Client: The target is a carrier domain-containing protein from Streptomyces phaeoluteigriseus.

Target sequence: MNVEPSLTERRLIDEVIAPLLGFAPTELDRDLTELGVDSLKILHILDEAETLFAVEFAPSDLRTNLSVAGICAIIDRS

Starting antibody Fv, numbered sequentially along each chain: VH: QVQLVESGAEVKKPGSSVKVSCKASGGSFSRAALSWVRQAPGRGLEWMGRFVARWEILNYAQNFPGRVTITADKSTSTVYMELRSLTSDDTAVYYCARWDIPSYDDVWGQGTMVTVSS VL: AIRMTQSPSTLSASVGDRVTITCRASQTTGNSLAWYQQKPGKAPKLLIYDASKLASGVPSRFSGSGSGTEFTLTISSLQPDDFATYYCQQVDSSLRETFGQGTRLEIK

Predicted complex (target, then binder):
Amino acid sequence: MNVEPSLTERRLIDEVIAPLLGFAPTELDRDLTELGVDSLKILHILDEAETLFAVEFAPSDLRTNLSVAGICAIIDRS
Amino acid sequence: QVQLVESGAEVKKPGSSVKVSCKASGGSFSRAALSWVRQAPGRGLEWMGRFVARWEILNYAQNFPGRVTITADKSTSTVYMELRSLTSDDTAVYYCARWDIPSYDDVWGQGTMVTVSS
Amino acid sequence: AIRMTQSPSTLSASVGDRVTITCRASQTTGNSLAWYQQKPGKAPKLLIYDASKLASGVPSRFSGSGSGTEFTLTISSLQPDDFATYYCQQVDSSLRETFGQGTRLEIK
């Protein structure tokens, strides 16, 4: 069952991920590595997200699921 | 302008260790992925590992089990690669390489020749 | 670990020729593949990333294509400066990065 993206998820997708990848991912809970996003693009996404949302990701935050939803959960609890 | 300067050539005996340094200047140390790549004489490129300072992301190649340690000193913008239990098969040029996140431009160190002989 | 196999291992060609080098991965890599050029005594230089995107300053005679497990590097009209060794590299956030064994492009 697909859930509508949150406001944070929509911003991350529209302003960072889609411009970088050329498409908007629909599987928001799936790890970006499983969607074929290479390591440099993942680093780019994290860097842009820190700027856009004015947050700093801790190393421990990044040892878990690197999905759109997972990244946004980190952002929301900051 | 980003530059990577590696430590000087080394001659080592089998069974010893070597630690190669890579000092970055220009650009942001934390915003880059820095990899170690080696090349034996007349042979191809072999990826050894990657380090990203900002998030402490560290990945090692599987073909060096337990033999490679990558560390960094953020205050000096220097990354180190230590290879232990050296054999003659480890004779190679050791490169550090950096990929700039926004542009994907690559910058390489000049290479460090490590010779392992008895 | 993903194995990357390039073919041919050595290729002889003349200036003006169209050449194609193939890289095959043992497992799918999506489009996360790069191509590098290396001249003797020098560090490698990135040519292609994301299978088909030209790196900054790379001439348009270089092109890349492919996805999944099979990728190609094409030089449409070989120039004297293009005689070098070429490596493919799998760039994968969930698997270790791996280089192919290289293809040496020689003047005929």
């Amino acid at each position: 069952m697909n859930v509508e993206p949150s406001l944070t998820e929509r911003r991350l997708i529209d302003e960072v991920i889609a411009p970088l990848l050329g498409f908007a991912p629909t599987e928001l809970d799936r790890d970006l590595t499983e969607l074929g996003v290479d390591s440099l693009k993942i680093l780019h996404i994290l860097d842009e997200a820190e700027t856009l949302f004015a947050v700093e990701f801790a190393p421990s935050d990044l040892r878990t699921n690197l999905s759109v939803a997972g990244i946004c959960a980190i952002i929301d609890r900051s | 302008q980003v530059q990577l300067v590696e430590s000087g050539a080394e001659v080592k005996k089998p069974g010893s260790s070597v630690k190669v340094s890579c000092k970055a200047s220009g650009g942001s140390f934390s915003r880059a992925a820095l990899s170690w790549v080696r090349q034996a004489p007349g042979r191809g490129l072999e990826w050894m590992g990657r380090f990203v300072a900002r998030w402490e992301i560290l990945n090692y190649a599987q073909n060096f089990p337990g033999r490679v340690t990558i560390t960094a000193d953020k205050s000096t913008s220097t990354v180190y690669m230590e290879l232990r239990s050296l054999t003659s098969d480890d004779t190679a040029v050791y490169y550090c390489a950096r990929w700039d996140i926004p542009s994907y431009d690559d910058v390489w160190g000049q290479g460090t020749m490590v010779t392992v002989s008895s | 670990a993903i194995r990357m196999t390039q073919s041919p291992s050595t290729l002889s060609a003349s200036v003006g020729d169209r050449v194609t080098i193939t890289c095959r991965a043992s497992q799918t890599t999506g489009n996360s593949l790069a191509w590098y050029q290396q001249k003797p005594g020098k560090a490698p230089k990135l040519l292609i990333y994301d299978a088909s995107k030209l790196a900054s300053g790379v001439p348009s005679r270089f092109s890349g294509s492919g996805s999944g497990t099979e990728f190609t590097l094409t030089i449409s009209s070989l120039q004297p400066d293009d005689f070098a060794t070429y490596y493919c590299q799998q760039v994968d956030s969930s698997l270790r990065e791996t280089f192919g064994q290289g293809t040496r492009l020689e003047i005929k």

All structures and outcomes here are computed, with no experimental backing.

Is the VH D105E variant predicted to bind worse than the starting design, our template?

Consultant: No, they're comparable. Neither acid at this CDR-H3 position makes steady contact with the target. Elsewhere, VH R54 loses its salt bridge to target D47 and VL V91 leaves target D38, at no evident cost.

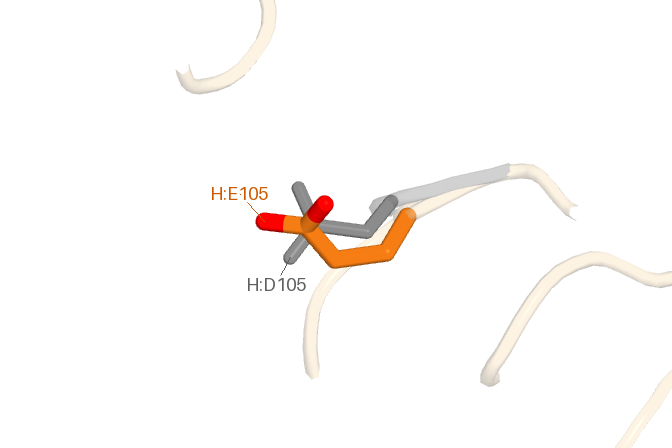
VH D105E, with the old side chain gray and the new one orange; target residues, blue in these close-ups, are too distant to appear here. The close-ups each come from a single predicted structure, whose polar contacts are dashed; a bond that most other predictions lack is treated as absent in the text.

Client: Estimate whether VL S93G improves, impairs or maintains binding.

Consultant: It likely maintains it. The CDR-L3 serine rests against target T33, while glycine hydrogen-bonds to that residue through its own backbone. The serine side chain seems dispensable.

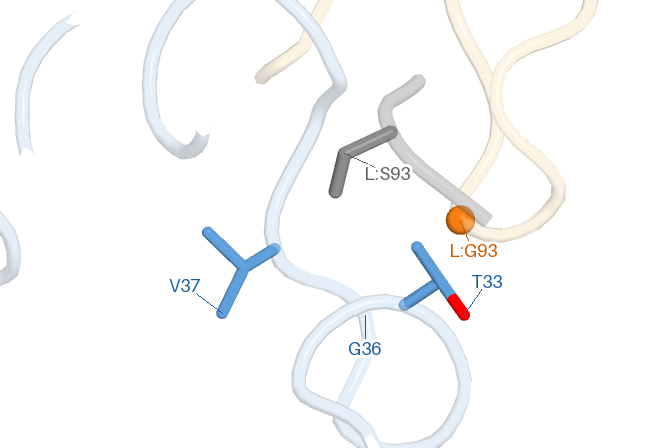
VL S93G near target T33, G36 and V37, with the old binder laid onto the new pose.

Client: Should I expect VH V52F to boost binding?

Consultant: No, expect no change. Both side chains pack against target L43 from CDR-H2, but the pose shifts with the larger ring. VH R31 gains a salt bridge to target E50, VH R54 bonds to the backbone of target F57, and VH I57 reaches target L62. In exchange, VH R50 loses its hydrogen bond to target S39, and VH R54 and W55 both leave target D47. The trade appears even.

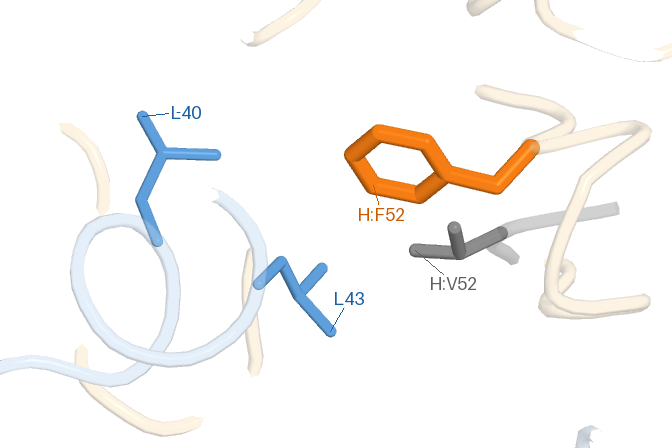
VH V52F beside target L40 and L43.

Client: Describe the predicted binding consequence of VH V52T or two.

Consultant: Steep decline. The variant has no reliable pose, so its contacts can't be read. Threonine is shaped like valine but replaces a methyl with a hydroxyl, which would face the greasy target L43. Since phenylalanine is tolerated, nonpolar character probably matters more here than size.

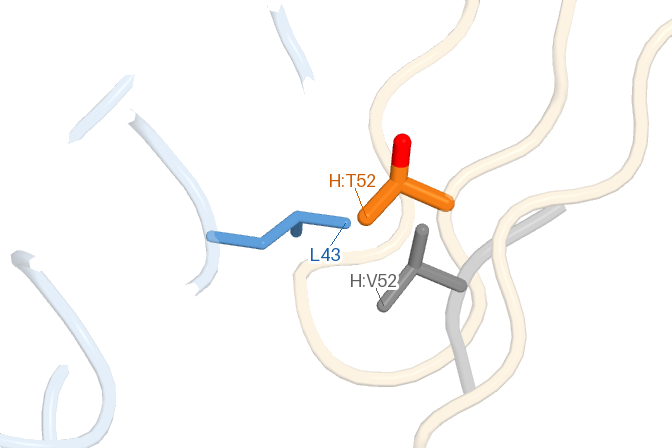
VH V52T beside target L43.

Client: Is VL S93A predicted to bind worse than the template?

Consultant: No, about the same. Alanine lies against target G36, whereas serine touches target T33. As with glycine, the hydroxyl doesn't seem to be missed.

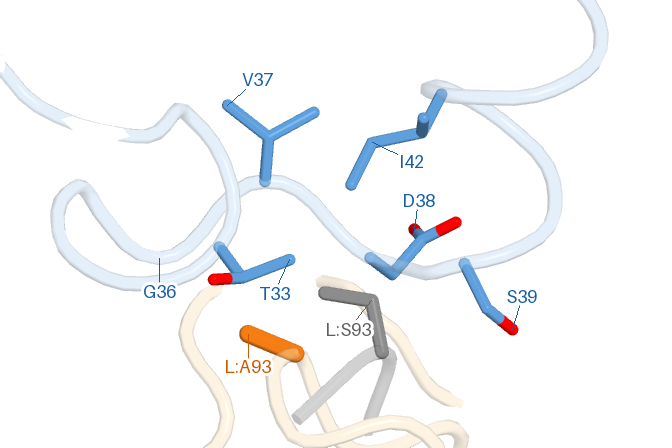
VL S93A among target T33, G36, V37, D38, S39 and I42.

Client: Would you estimate that VH I101E improves, impairs or maintains binding?

Consultant: It likely maintains it. The CDR-H3 isoleucine covers target L43 and H44. Glutamate gives up L43 but still packs against H44 and adds a hydrogen bond to it. The pose shifts, with VH I57 replacing VH V52 on target L43 and VL L95 reaching target L40. VH R54 trades target D47 for the backbone of target F57, and VH R50 loses target S39. The new contacts may offset the lost ones.

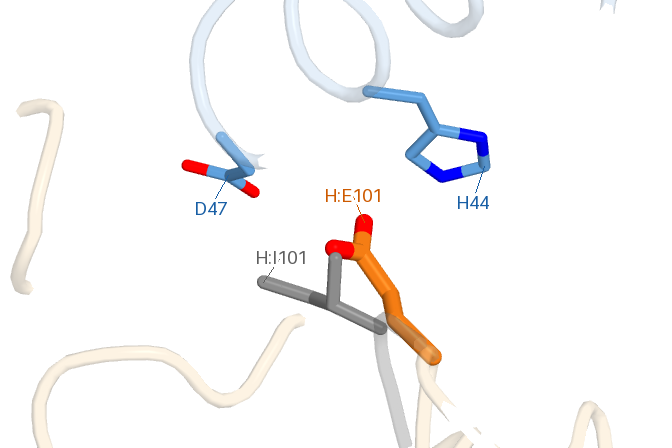
VH I101E near target H44 and D47, with the old binder laid onto the new pose.

Client: Should I expect a binding boost from VH W55S?

Consultant: No, expect a large decline. This CDR-H2 tryptophan spreads across target L43, L46, D47, E50, F57 and L62, and hydrogen-bonds to E50. With serine, no convincing pose emerges. A small polar side chain cannot cover that partly hydrophobic patch, so the change probably removes a central anchor.

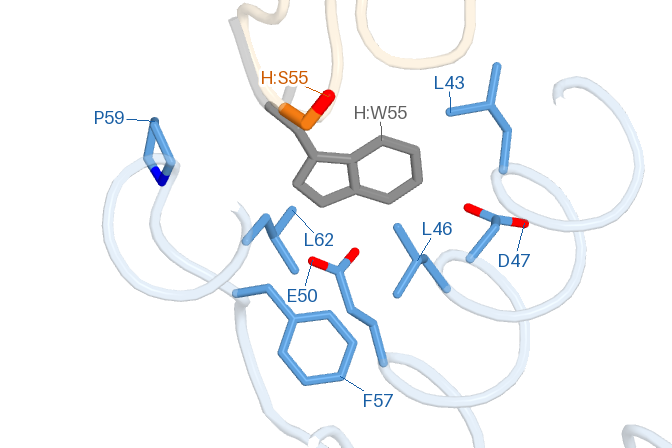
VH W55S laid onto the template's pose, with target L43, L46, D47, E50, F57, P59 and L62.

Client: What is the predicted effect of VL S32D on binding?

Consultant: Decline. The CDR-L1 serine hydrogen-bonds to the backbone of target G36 and sits against target D38. The variant's placement is uncertain, but aspartate would bring a negative charge beside D38, making repulsion a plausible cause.

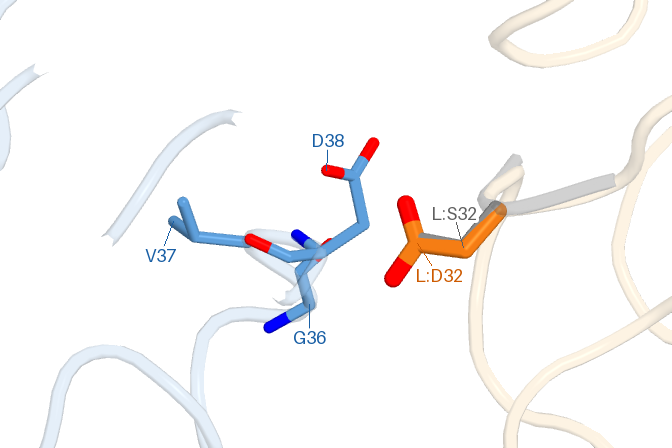
VL S32D laid onto the template's pose, near target G36, V37 and D38.

Client: Is the VH R54F variant predicted to bind worse than the template?

Consultant: Yes, worse. The CDR-H2 arginine forms salt bridges with target D47 and E50. Phenylalanine instead settles against target L43, L46, F57, A58 and P59 in a shifted pose. VH W55 leaves target D47 and E50 and picks up target I42 and L66, while VH R31 gains a salt bridge to target E50. My inference is that the ring competes for the tryptophan's patch, and the added packing doesn't repay the lost charge pairing.

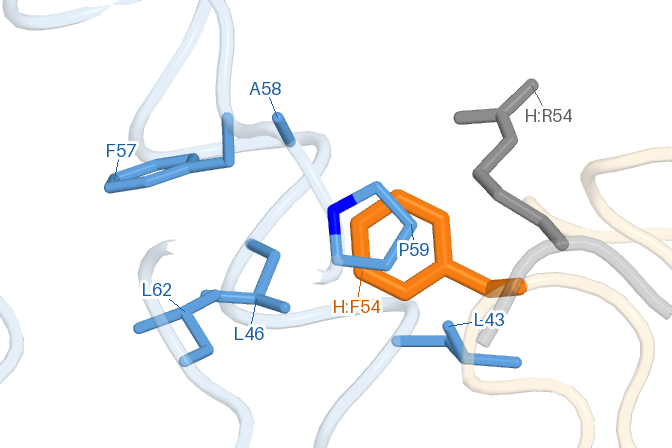
VH R54F with target L43, L46, F57, A58, P59 and L62, the old binder laid onto the new pose.

Client: Estimate whether VL D50R improves, impairs or maintains binding.

Consultant: It likely impairs it severely. The CDR-L2 aspartate forms a salt bridge with target K41, though it also lies near the like-charged target D38. Arginine yields no dependable pose. It might suit D38, but it would replace the attraction to K41 with repulsion, which seems to matter more.

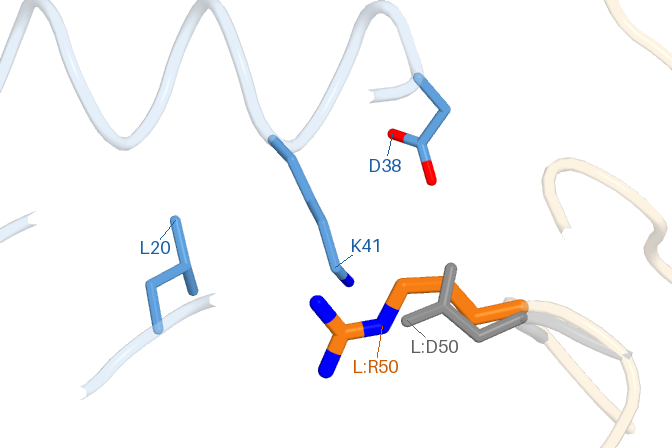
VL D50R laid onto the template's pose, near target L20, D38 and K41.

Client: Should I expect VL S93N to boost binding?

Consultant: No, expect no change. In place of serine's packing on target T33, asparagine makes a hydrogen bond to it through the binder's backbone, as glycine does. VH R50 also gains packing against target S39, with no clear benefit.

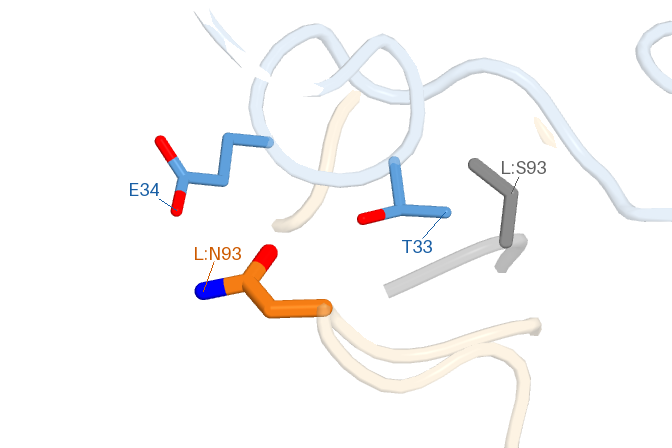
VL S93N near target T33 and E34, with the old binder laid onto the new pose.

Client: Describe the predicted binding consequence of VL S94T.

Consultant: None. This CDR-L3 serine only grazes target T33, and threonine makes no lasting contact. At the edge of the interface, there seems little to gain or lose.

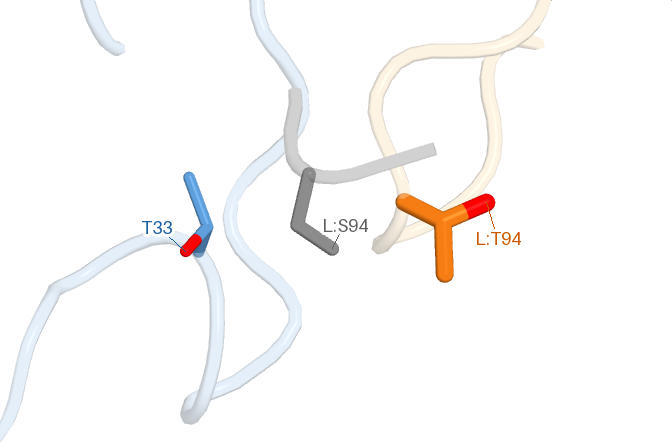
VL S94T near target T33.

Client: Is VL S93K predicted to bind worse than the template?

Consultant: Yes, worse. Lysine replaces serine's packing with the same backbone hydrogen bond to target T33 that glycine and asparagine make, so the contacts don't explain the drop. Its length or charge may be unwelcome where smaller, neutral residues fit.

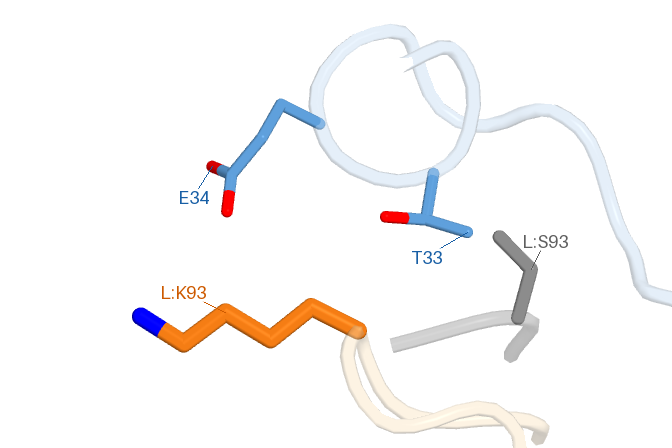
VL S93K near target T33 and E34, with the old binder laid onto the new pose.

Client: Does VH P102R improve, impair or maintain binding, by your estimate?

Consultant: It likely improves it. The CDR-H3 proline only brushes target H44. Arginine lies along target H44, D47 and E48, forms salt bridges with both acids, and hydrogen-bonds to target T51 and the backbone of D47. A long, positive side chain appears well suited to this acidic face of the helix. VH P102R joins the template.

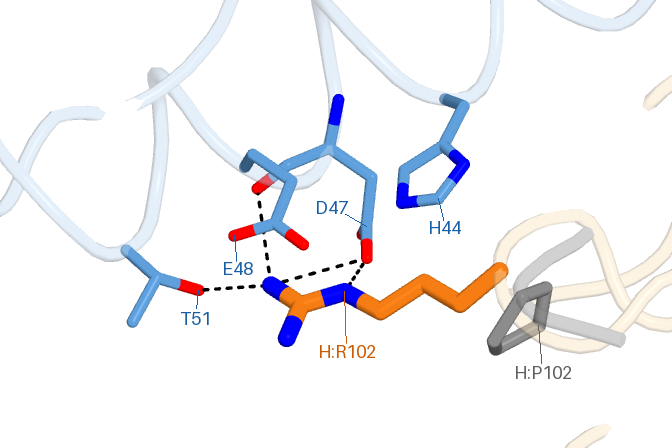
VH P102R with target H44, D47, E48 and T51.

Client: Should I expect VH R50G to boost binding over that new template?

Consultant: Yes, a boost is likely. The CDR-H2 arginine hydrogen-bonds to target S39, while glycine has no steady contact, so the gain seems indirect. VH I57 now packs against target L43, and VH R54 bonds to the backbone of target F57. VH W55 gains target P59 while releasing target D47 and E50. Removing a bulky, charged side chain may let the loop settle better on the hydrophobic patch. The template now carries VH R50G/P102R.

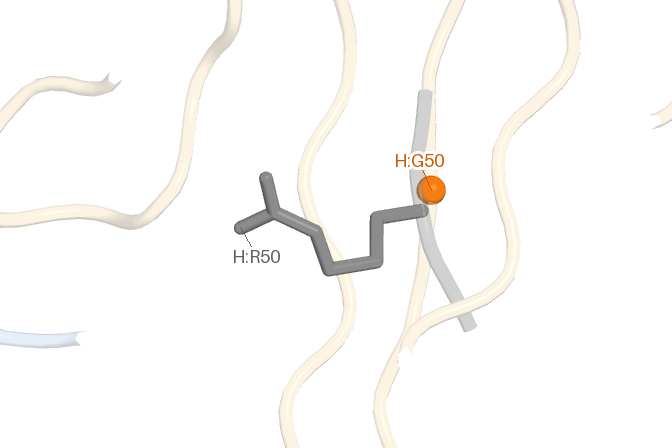
VH R50G, with the old binder laid onto the new pose and no target residue close enough to draw.

Client: Give me a verdict on the predicted effect of VH I57L on binding.

Consultant: None. Both isomers pack against target L43 and L62 from CDR-H2, so either hydrophobic shape seems to serve. VH Y104 loses its packing against target L40 without an evident penalty.

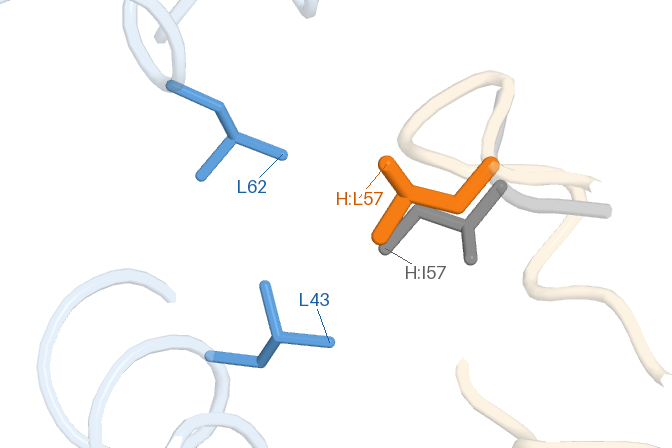
VH I57L with target L43 and L62.

Client: Is the VL G30D variant predicted to bind worse than the template?

Consultant: No, they're comparable. The CDR-L1 glycine skims target G36, and aspartate only skims G36 and D38. Elsewhere, VL K53 comes near the like-charged target K41, and VH Y104 leaves target L40. This aspartate is probably tolerated because it sits less snugly against target D38 than one at VL 32 would.

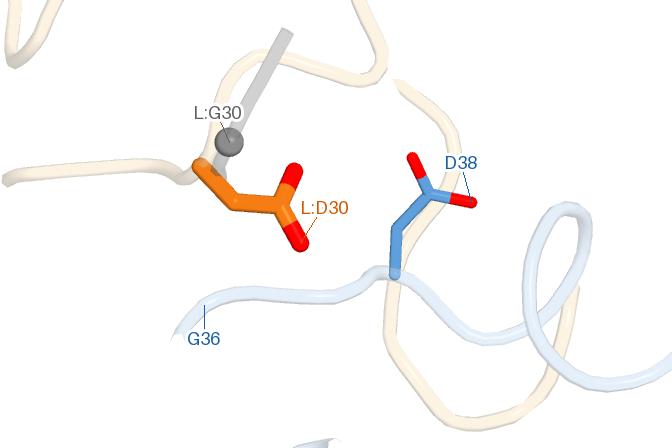
VL G30D near target G36 and D38.

Client: Estimate whether VH I101S improves, impairs or maintains binding.

Consultant: It likely impairs it. Serine still touches target H44, bonds to it through the binder's backbone and adds a hydrogen bond to target D47, but it gives up isoleucine's packing on target L43. VH I57 also leaves L43, VH R102 loses its salt bridge to target D47, and VL S32 loses its hydrogen bond to target D38. Glutamate is tolerated here on the earlier template, so polarity alone is an unlikely explanation. Serine may be too short to fill the space and support its neighbors.

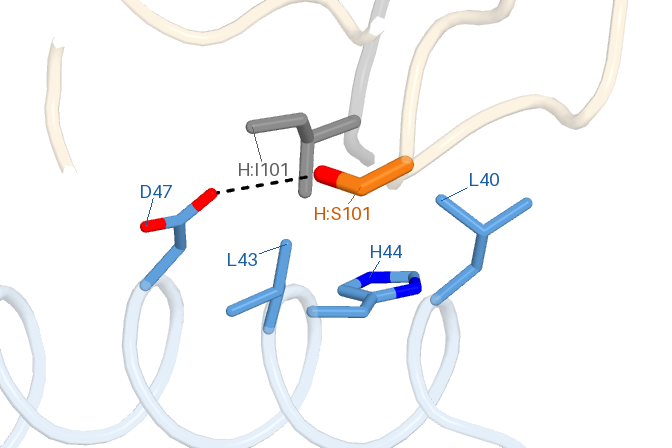
VH I101S with target L40, L43, H44 and D47.

Client: Which design comes out best overall?

Consultant: The one carrying VH R50G/P102R. It is predicted to bind far better than the starting design, with moderate confidence in the modelled interface.

Final sequence: VH: QVQLVESGAEVKKPGSSVKVSCKASGGSFSRAALSWVRQAPGRGLEWMGGFVARWEILNYAQNFPGRVTITADKSTSTVYMELRSLTSDDTAVYYCARWDIRSYDDVWGQGTMVTVSS VL: AIRMTQSPSTLSASVGDRVTITCRASQTTGNSLAWYQQKPGKAPKLLIYDASKLASGVPSRFSGSGSGTEFTLTISSLQPDDFATYYCQQVDSSLRETFGQGTRLEIK

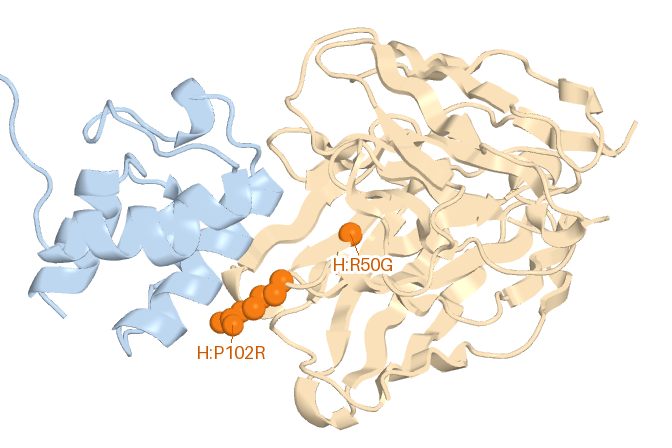
The whole final complex, with the target pale blue, the binder pale orange and the side chains that differ from the start as orange spheres.

Client: What does this target want from a binder?

Consultant: The predictions favor hydrophobic cover for target L43, L46, F57, P59 and L62. That means a large aromatic at VH 55, supported by nonpolar residues at VH 52 and 57, with glycine preferred to arginine at VH 50. Isoleucine at VH 101 spans target L43 and H44. VH W99, VH Y104 and VL L95 cover target L40, though no candidate changes them.

Around that core, they favor complementary charge: VH R102 for target D47 and E48, VH R54 for target E50, VH R31 for target D47, and VL D50 for target K41. A small, neutral hydrogen-bonding residue at VL 32 suits target D38.

They disfavor threonine at VH 52, serine at VH 55 or 101, phenylalanine at VH 54, aspartate at VL 32, arginine at VL 50 and lysine at VL 93. The other changes tried at VL 93, like those at VL 30, VL 94 and VH 105, make little predicted difference.